Replacements in an antibody Fv against a bacterial DUF4926 protein

The target was a bacterial DUF4926 domain-containing protein: MSPQEHDGVRLLRPLPQYDLAVGAQGTVVMVYHKPGLPPAYEVEFADDDGLTQALVTLKDEDVEVTWRADT

The starting Fv, with its heavy and light chains each numbered sequentially: VH: EVQLVQSGAEVKKPGASVKVSCKASGYIPDFLIIHWVRQAPGQGLEWIGYILLQLEWTTYRRKFQGRVTMTADTSTSTVYMELSSLRSEDTAVYYCARALDGRLDFKYWGQGTLVTVSS VL: DVQVTQSPSSLSASVGDRVTITCRSSQSVPRYLRKDELSWYLHKPGKAPQLLIYEASTRASGVPDRFSGSGSGTDFTLTISSLQPEDFATYYCQQNSVRGSTFGQGTKVEIK

Backbone model:
């Protein structure tokens, strides 16, 4: 399932510079897609402990859709 | 140290095109976004658009749609902004700018490139 | 497009004065990481703009503590608590999003 704007996603690789582990939950805020190139996604990661919150551009293979609204 | 270095000043006639370069150095993230901003004499800062260098994905302010083209050379970490069908009101200093990784504010700016459009 | 309007367009002040500049966005500024994406810049002729405040209220590194930012949603304020000679410049607010950016028209702070 390809990520779309507003989807919930989980991280599939660690991002230690942001203290984000595999499984970290995020929301897609932007999709970068140019024909003939792989897409990229701007993802907002919210972290309830206040140590790690990040806005990160990720590849398709870095994330997996976990939630999508019924709209 | 993050730096943005721009090409030199240009003098153009109305109807011509200009291509300004911006070379990034220092820390280069996996996806680098470079913004372009201009300031005409006596005017404020005006955002033109941005390019995601690695994908050449672009967004332009509506006013510039159709006249601006941004491109990139990943091997040199350089982006280019080309403005076509130049008019006298395009006379301005053109800046490239970028954020720190994970932020949206423009922390780093190029030195600016004066483009003069006169007949 | 989002409109961003600063007030006043210009002001005259003396060294030591408290200066307040307001910024109004036609739409609520985007919030990422629970922070409003509104920045303030100082700009002098012949130099690149300098970031003062980001995320509405966070002072950029190396910026003196006489500069502070406040506000949320559509209304934001830059305050200079005691104006110094180097602070005579034009100030811009900027609304940012992942889709683009808008600068206010600027506020010129001049010596009285």
């Amino acid at each position: 399932m390809s990520p779309q704007e507003h989807d919930g996603v989980r991280l599939l690789r660690p991002l230690p510079q942001y203290d984000l582990a595999v499984g970290a939950q995020g929301t897609v805020v932007m999709v970068y897609h140019k024909p003939g190139l792989p897409p990229a996604y701007e993802v907002e990661f919210a972290d309830d402990d206040g140590l790690t919150q990040a806005l990160v551009t990720l590849k398709d293979e870095d994330v997996e859709v976990t939630w999508r609204a019924d709209t | 140290e993050v730096q943005l270095v721009q090409s030199g000043a240009e003098v153009k006639k109305p109807g011509a095109s200009v291509k300004v370069s911006c070379k990034a150095s220092g820390y280069i993230p996996d996806f680098l976004i470079i913004h372009w901003v201009r300031q005409a004499p006596g005017q404020g800062l005006e955002w033109i658009g941005y390019i995601l260098l690695q994908l050449e994905w672009t967004t332009y302010r509506r006013k510039f749609q159709g006249r601006v083209t941004m491109t990139a050379d990943t091997s040199t970490s350089t982006v280019y902004m080309e403005l076509s069908s130049l008019r006298s009101e395009d006379t301005a200093v053109y800046y490239c700018a970028r954020a720190l990784d994970g932020r949206l504010d423009f922390k780093y700016w190029g030195q600016g490139t004066l483009v003069t459009v006169s007949s | 497009d989002v409109q961003v309007t600063q007030s006043p367009s210009s002001l005259s002040a003396s060294v030591g004065d408290r200066v307040t500049i307001t910024c109004r966005s036609s739409q609520s500024v985007p919030r990422y990481l629970r922070k409003d994406e509104l920045s303030w810049y100082l700009h002098k002729p012949g130099k690149a703009p300098q970031l003062l405040i980001y995320e509405a209220s966070t002072r950029a590194s190396g910026v003196p503590d006489r500069f502070s930012g406040s506000g949320s949603g559509t209304d934001f304020t830059l305050t200079i608590s005691s104006l110094q000679p180097e602070d005579f410049a034009t100030y811009y607010c900027q609304q940012n999003s992942v889709r683009g950016s808008t600068f206010g028209q600027g506020t010129k702070v001049e010596i009285k």

All structures and effects on binding were computed, and none was measured by experiment.

Step 1. Once heavy Phe31Trp and heavy Asp101Ile were in the sequence, predicted affinity was lower than at the start. The tryptophan in CDR-H1 still lay against target Ala40, Thr57 and Lys59 but lost Leu58. In CDR-H3, isoleucine traded the aspartate's hydrogen bond to target Tyr18 for nonpolar contact. Either replacement could have been responsible, and the start remained the running best.

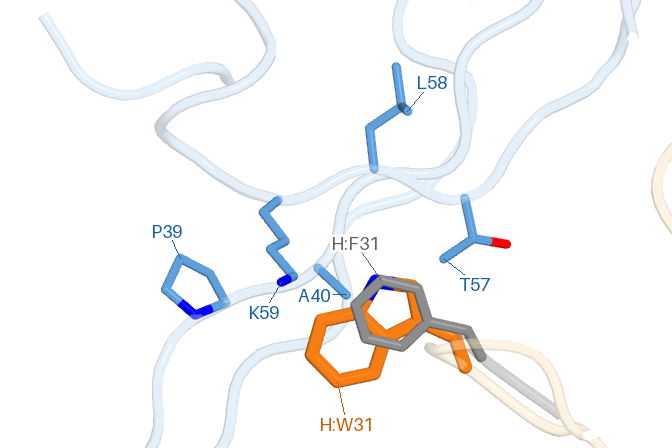
Heavy Phe31Trp, with the old side chain in gray, the new one in orange, and target Pro39, Ala40, Thr57, Leu58 and Lys59 in blue. Here and below, any dashes link polar atoms that lie close in one sampled model; the description keeps to bonds found in a majority of the models.

Step 2. Carrying light Tyr32Leu, the binder was about level with the running best in predicted binding. This CDR-L1 position kept target Glu44 and Leu55, lost Val29 and gained a backbone hydrogen bond to Thr52. The aromatic ring seemed dispensable, but the replacement was not kept.

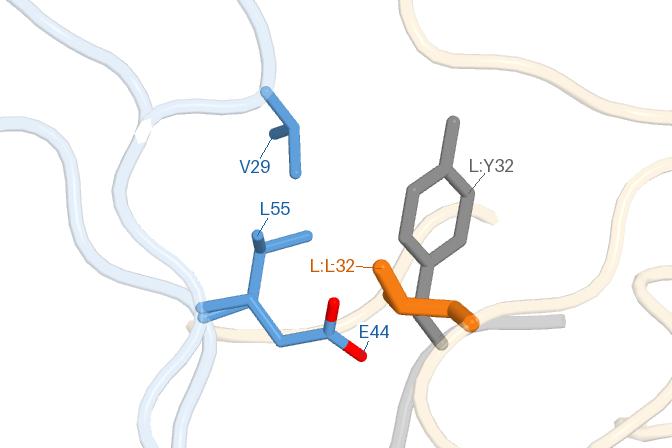
Light Tyr32Leu beside target Val29, Glu44 and Leu55.

Step 3. Heavy Leu52Ala on the binder: modelled binding went down against the running best. The CDR-H2 leucine had rested against target Tyr32, whereas alanine made no lasting contact. Heavy Leu55 picked up target Ala40, apparently too little to make up for the lost hydrophobic cover on the tyrosine. Leucine stayed.

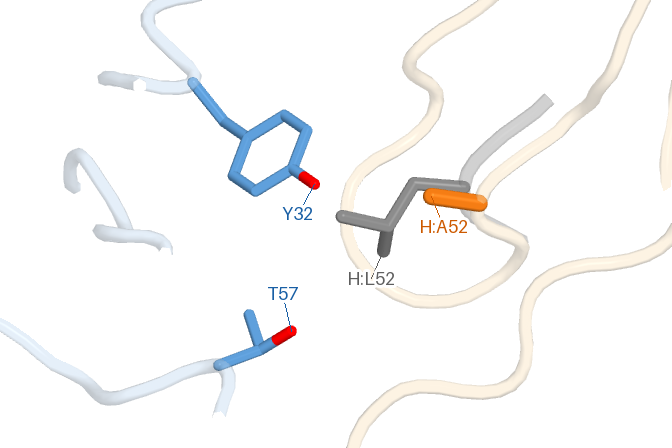
Heavy Leu52Ala with target Tyr32 and Thr57.

Step 4. Owing to heavy Gly102Leu, the predicted complex weakened. The CDR-H3 glycine had grazed target Tyr18 and Leu55, and leucine, despite its size, only brushed Leu55. Elsewhere, light Arg34 gained contact with target Gly50. The loop may have had little room for a side chain here, and glycine was retained.

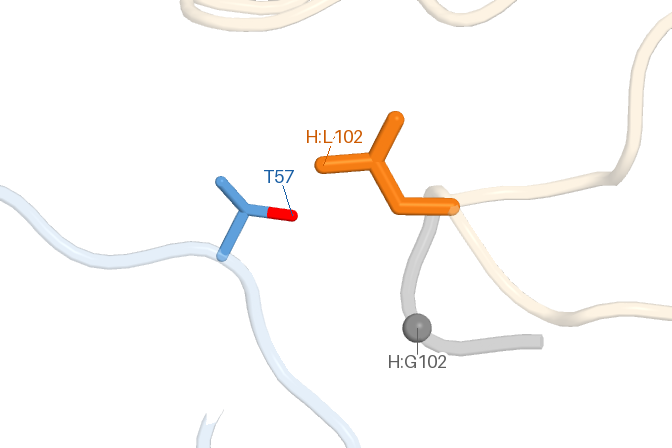
Heavy Gly102Leu near target Thr57, with the old binder overlaid on the new pose.

Step 5. Heavy Trp57Phe was expected to improve binding. The smaller CDR-H2 ring held on to target Met30 and Tyr32 while giving up His33. Heavy Ile33 now reached target Tyr32, heavy Glu56 exchanged its backbone hydrogen bond to target Lys34 for packing, and heavy Phe31 lost target Leu58. Phenylalanine may have let its neighbours settle better around the target tyrosine. This design became the running best.

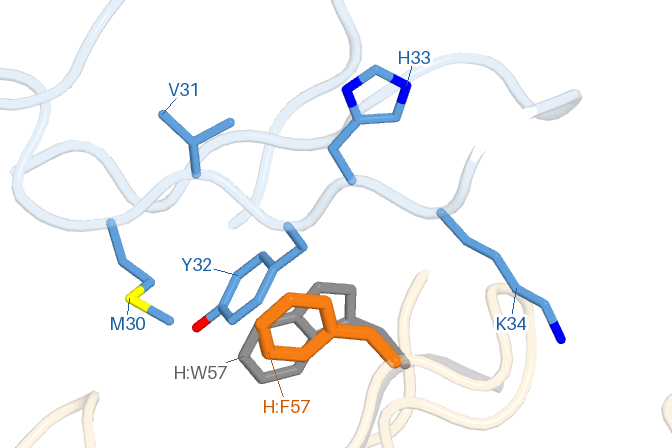
Heavy Trp57Phe along the target stretch from Met30 to Lys34.

Step 6. Once heavy Leu55Phe was in place, computed affinity was lower. The CDR-H2 leucine had touched target Tyr32 and Leu37, and phenylalanine added His33, Lys34, Pro39 and Ala40. Heavy Phe31 and light Val98 also gained packing. However, heavy Ile33 left target Tyr32, and heavy Glu56 lost both packing and a salt bridge with target Lys34. The ring perhaps displaced interactions worth more than its own, and it was dropped.

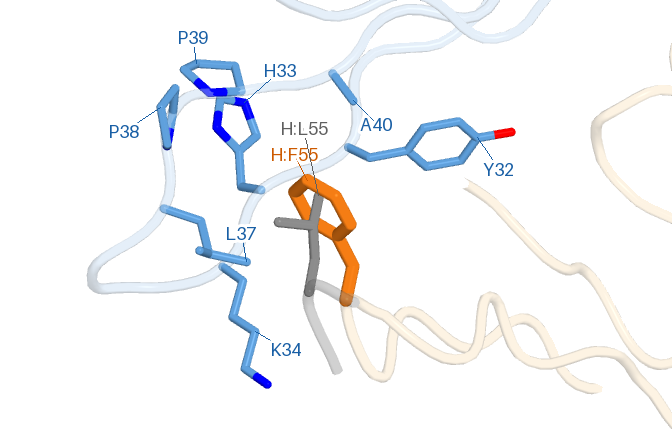
Heavy Leu55Phe among target Tyr32 to Lys34 and Leu37 to Ala40.

Step 7. Carrying heavy Ala99Pro and light Ser97Asp, the binder improved on the running best in predicted binding. Neither position, in CDR-H3 and CDR-L3 respectively, had a steady target contact before or after. Elsewhere, heavy Phe31 regained target Leu58, heavy Tyr50 met target Tyr32, and heavy Glu56 returned to a backbone hydrogen bond with target Lys34 in place of packing and a salt bridge. An effect on loop shape was plausible, since proline restricts the backbone, but neither replacement was tested alone. Both were carried forward.

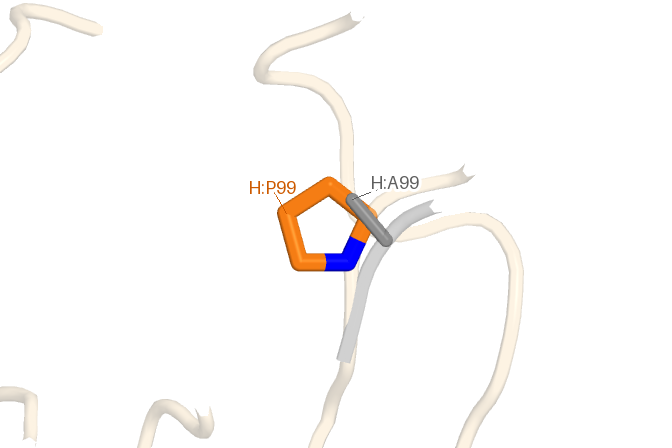
Heavy Ala99Pro, with no target residue near enough to be drawn.

Step 8. Heavy Asp105Ala on the binder: predicted binding went up against the running best. Neither side chain at this CDR-H3 position engaged the target. Nearby, however, heavy Gly102 formed a backbone-to-backbone hydrogen bond with target Leu55, and heavy Asp101 added packing against target Tyr18. Light Leu33 shifted some packing from target Glu44 to Leu55. Removing the carboxylate may have let CDR-H3 settle against the target strand. The replacement joined the running best.

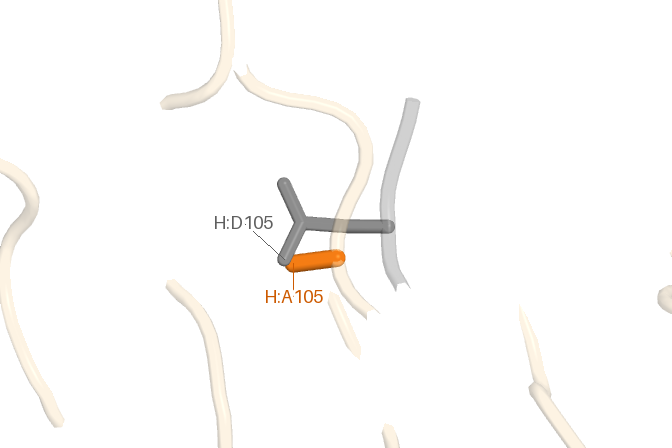
Heavy Asp105Ala, with no target residue within drawing distance.

Step 9. With light Arg31His and light Arg34His, the modelled complex stayed about as strong as before. Light position 31 in CDR-L1 had no stable target contact in either form. Light Arg34 had made a salt bridge with target Asp48 and hydrogen bonds to the backbone of Ala46 and Asp47, while histidine kept only the packing against Ala46. Those polar bonds seemed to add little, perhaps because water competed for them. The pair was set aside.

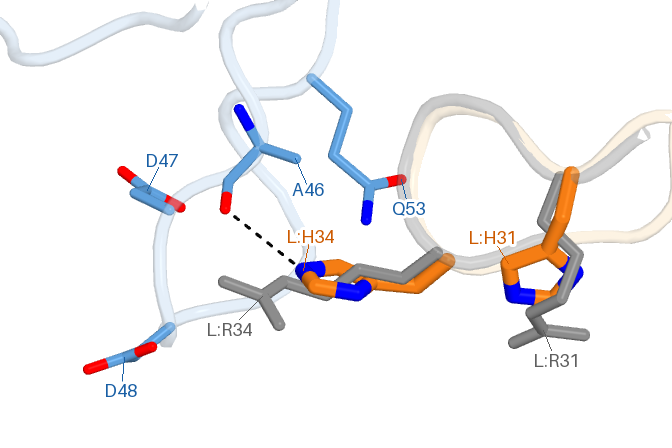
Light Arg34His and Arg31His with target Ala46, Asp47, Asp48 and Gln53.

Step 10. Heavy Leu55Met was expected to leave binding roughly as it was. Methionine lay against target Tyr32 and Leu37 just as leucine had, suggesting that a flexible hydrophobic chain of similar size suited this spot better than the earlier ring. The running best kept leucine.

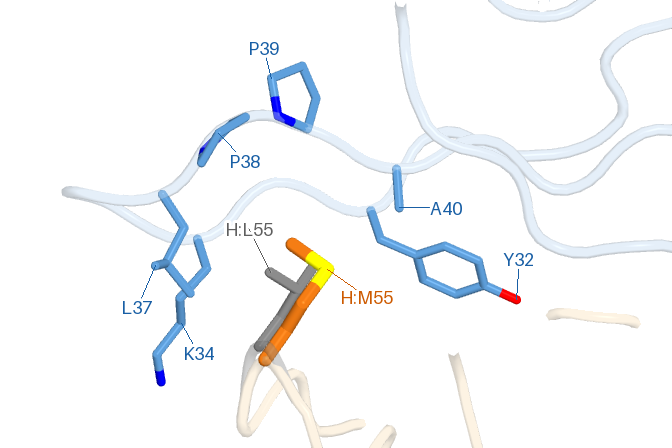
Heavy Leu55Met near target Tyr32, Lys34 and Leu37 to Ala40.

Step 11. Once heavy Gly102Tyr was in the sequence, predicted affinity was far lower. The backbone hydrogen bond with target Leu55 survived, and the ring added contact with target Tyr18 and Ala54, so the contacts did not explain the loss. Taken with the leucine result, it suggested tight space or a backbone shape that favored glycine. The replacement was discarded.

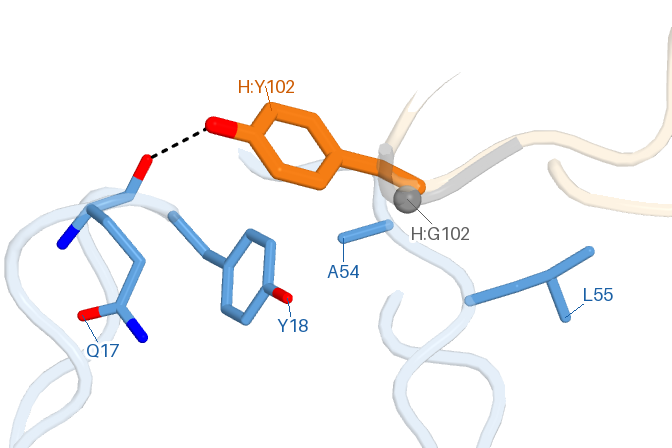
Heavy Gly102Tyr with target Gln17, Tyr18, Ala54 and Leu55.

Step 12. Carrying heavy Tyr27Pro and heavy Phe31Tyr, the binder was essentially unchanged in computed binding. Proline removed a glancing CDR-H1 contact with target Gln17. The new tyrosine kept target Ala40, Thr57 and Lys59 but lost Leu58, as tryptophan had, so that contact did not appear essential. Neither replacement was adopted.

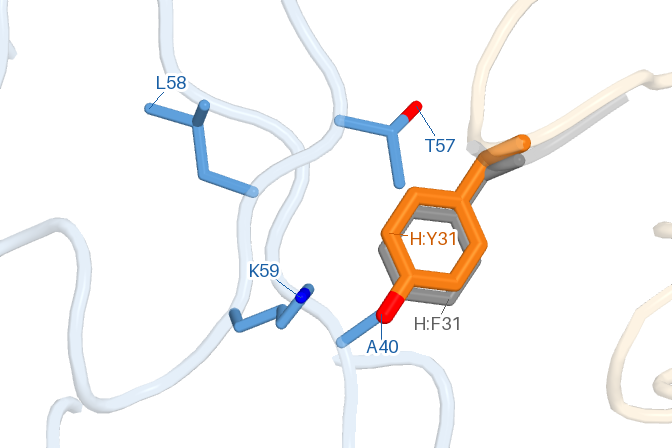
Heavy Phe31Tyr beside target Ala40, Thr57, Leu58 and Lys59.

Step 13. Heavy Leu104Arg on the binder: predicted binding was about flat against the running best. Arginine preserved this CDR-H3 position's contact with target Leu55 and added a salt bridge to target Glu42, while heavy Ile33 gained target Tyr32. The cost of stripping water from the charges may have cancelled the gain. Leucine was retained.

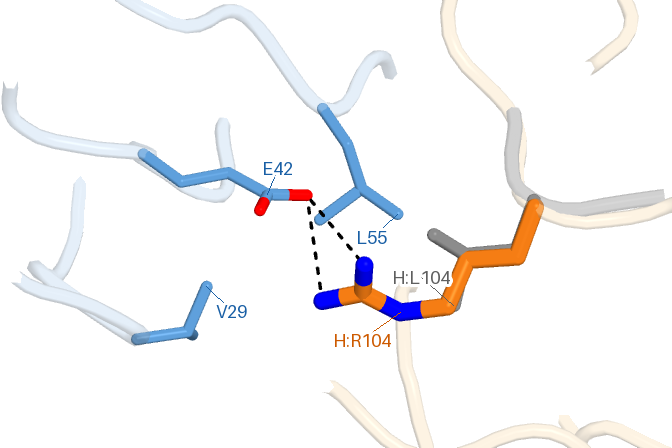
Heavy Leu104Arg with target Val29, Glu42 and Leu55.

Step 14. With heavy Asp101Glu and light Arg34Gly, the complex held about the same predicted strength. Glutamate kept the hydrogen bond to target Tyr18 but not the packing. Glycine gave up the arginine's contacts with target Ala46, Asp47 and Asp48 and only skimmed Glu44, against which light Leu33 now packed. The arginine again looked dispensable, although the two effects could have offset each other. The running best stood.

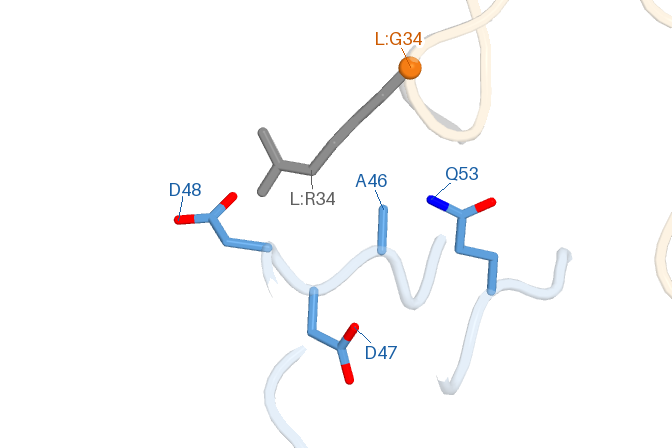
Light Arg34Gly near target Ala46, Asp47, Asp48 and Gln53.

Step 15. Light Tyr32Val and light Arg34Tyr were expected to leave binding much the same. Valine held target Leu55 but not Val29, and the new tyrosine rested on target Ala46 without the arginine's polar bonds. Between them, light Leu33 moved its packing from target Leu55 to Glu44. CDR-L1 seemed able to accommodate quite different side chains. The pair was not carried forward.

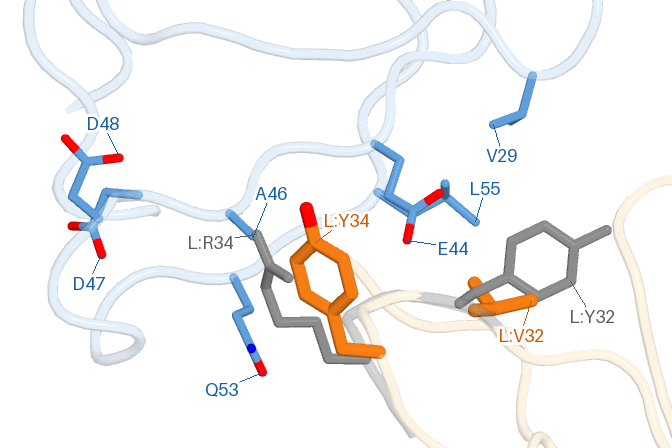
Light Arg34Tyr and Tyr32Val with target Val29, Glu44, Ala46 to Asp48, Gln53 and Leu55.

Step 16. Once light Leu33His was in place, modelled affinity was about unchanged. Leucine had lain against target Gln53, Ala54 and Leu55, whereas histidine lay against Glu44, Ala46 and Leu51, keeping the backbone hydrogen bond to Glu44 but not that to Gln53. Heavy Arg103 and light Tyr32 gained hydrogen bonds to target Thr52, while light Arg34 lost some of its hold on target Ala46 and Asp47. The rearrangement appeared to be an even trade and was not kept.

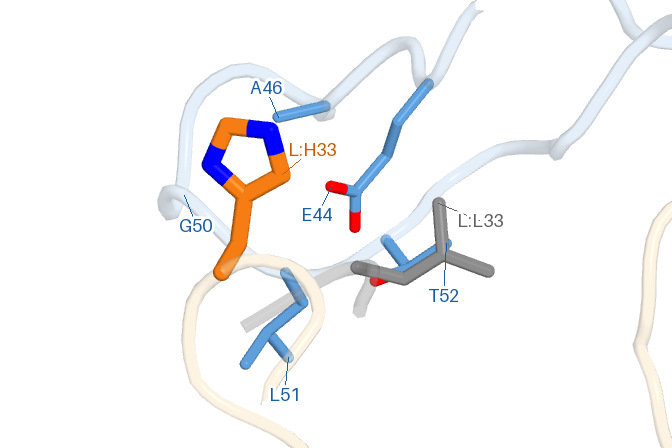
Light Leu33His with target Glu44, Ala46 and Gly50 to Thr52, the old binder superposed on the new pose.

Step 17. Carrying light Arg34Tyr alone, the binder roughly matched the running best in predicted binding. Contact with target Ala46 remained, while the salt bridge to Asp48 and the hydrogen bonds to the target backbone disappeared. This single replacement indicated more directly that the acidic target loop did not need a positive partner. Arginine stayed.

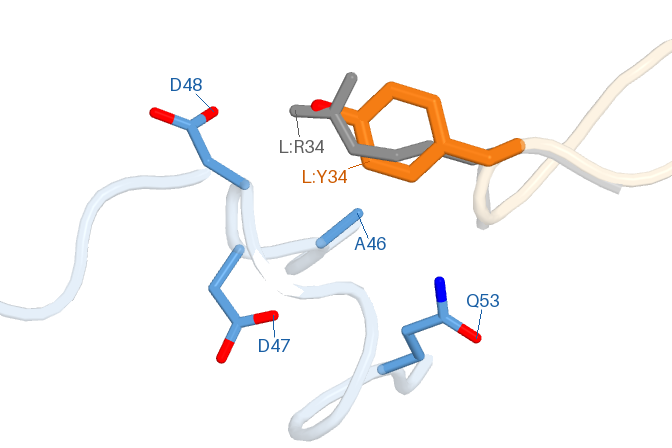
Light Arg34Tyr beside target Ala46, Asp47, Asp48 and Gln53.

Step 18. With light Tyr32Ser, the computed complex remained about as stable as before. Tyrosine had covered target Val29 and Leu55, while serine only grazed Val29 and Glu44. The backbone hydrogen bond to target Glu44 passed from light Leu33 to light Arg34, and that leucine swapped packing on target Ala54 for Glu44. Heavy Arg103 bonded to the backbone of target Thr52, and heavy Phe31 lost target Leu58. These shifts may together have compensated for the missing ring. The replacement was not adopted.

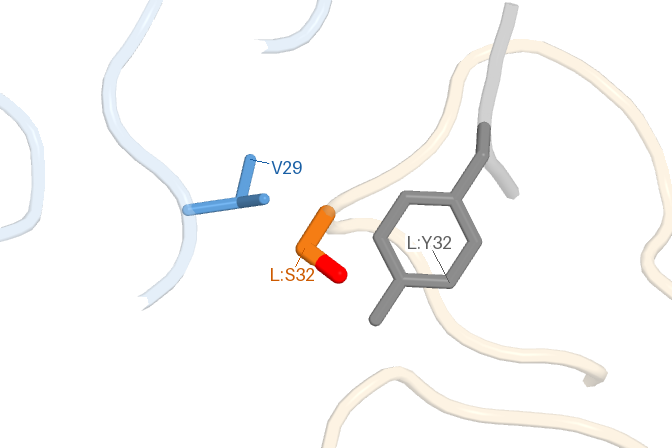
Light Tyr32Ser near target Val29, with the old binder laid over the new pose.

The best design overall carried heavy Trp57Phe, Ala99Pro and Asp105Ala with light Ser97Asp, and was predicted to bind far better than the start: VH: EVQLVQSGAEVKKPGASVKVSCKASGYIPDFLIIHWVRQAPGQGLEWIGYILLQLEFTTYRRKFQGRVTMTADTSTSTVYMELSSLRSEDTAVYYCARPLDGRLAFKYWGQGTLVTVSS VL: DVQVTQSPSSLSASVGDRVTITCRSSQSVPRYLRKDELSWYLHKPGKAPQLLIYEASTRASGVPDRFSGSGSGTDFTLTISSLQPEDFATYYCQQNDVRGSTFGQGTKVEIK

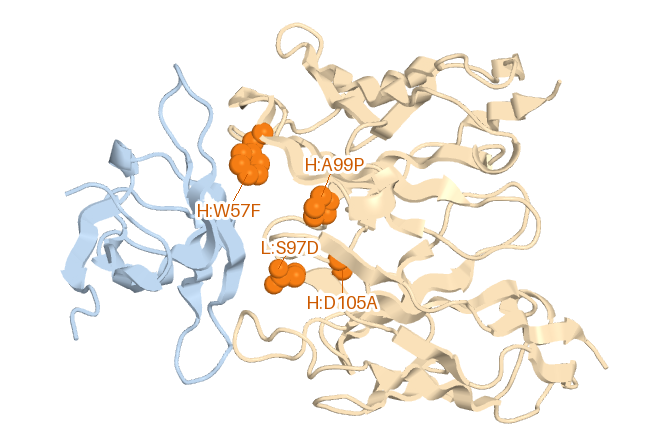
The whole final complex, with the target in pale blue, the binder in pale orange and the side chains that differ from the start as orange spheres.

The predictions favored hydrophobic cover around target Met30, Tyr32 and Leu37, supplied by heavy Tyr50, Leu52, Leu55 and Phe57. Size mattered in this heavy-chain loop: leucine outranked alanine at 52, leucine or methionine suited 55, and phenylalanine outranked tryptophan at 57. Heavy Phe31 set a further ring against target Ala40 and Thr57 to Lys59. In CDR-H3, the favored arrangement had an acidic residue at 101 bonding to target Tyr18, glycine at 102 pairing with the backbone of target Leu55, and leucine or arginine at 104 against that same residue. Away from direct contact, it had alanine at heavy 105 and the combination of heavy Pro99 with light Asp97.

Light positions 32 to 34 tolerated varied side chains, and salt bridges to target Glu42 or Asp48 brought no clear predicted advantage. The salt bridges from heavy Asp30 to target Arg13 and from light Arg99 to target Glu5 went untested, as did the packing of light Val98 and Arg99 on target Met30. The predictions argued against trimming heavy Leu52 to alanine, placing phenylalanine at heavy 55 and, above all, putting a bulky side chain at heavy 102, even one that added contacts.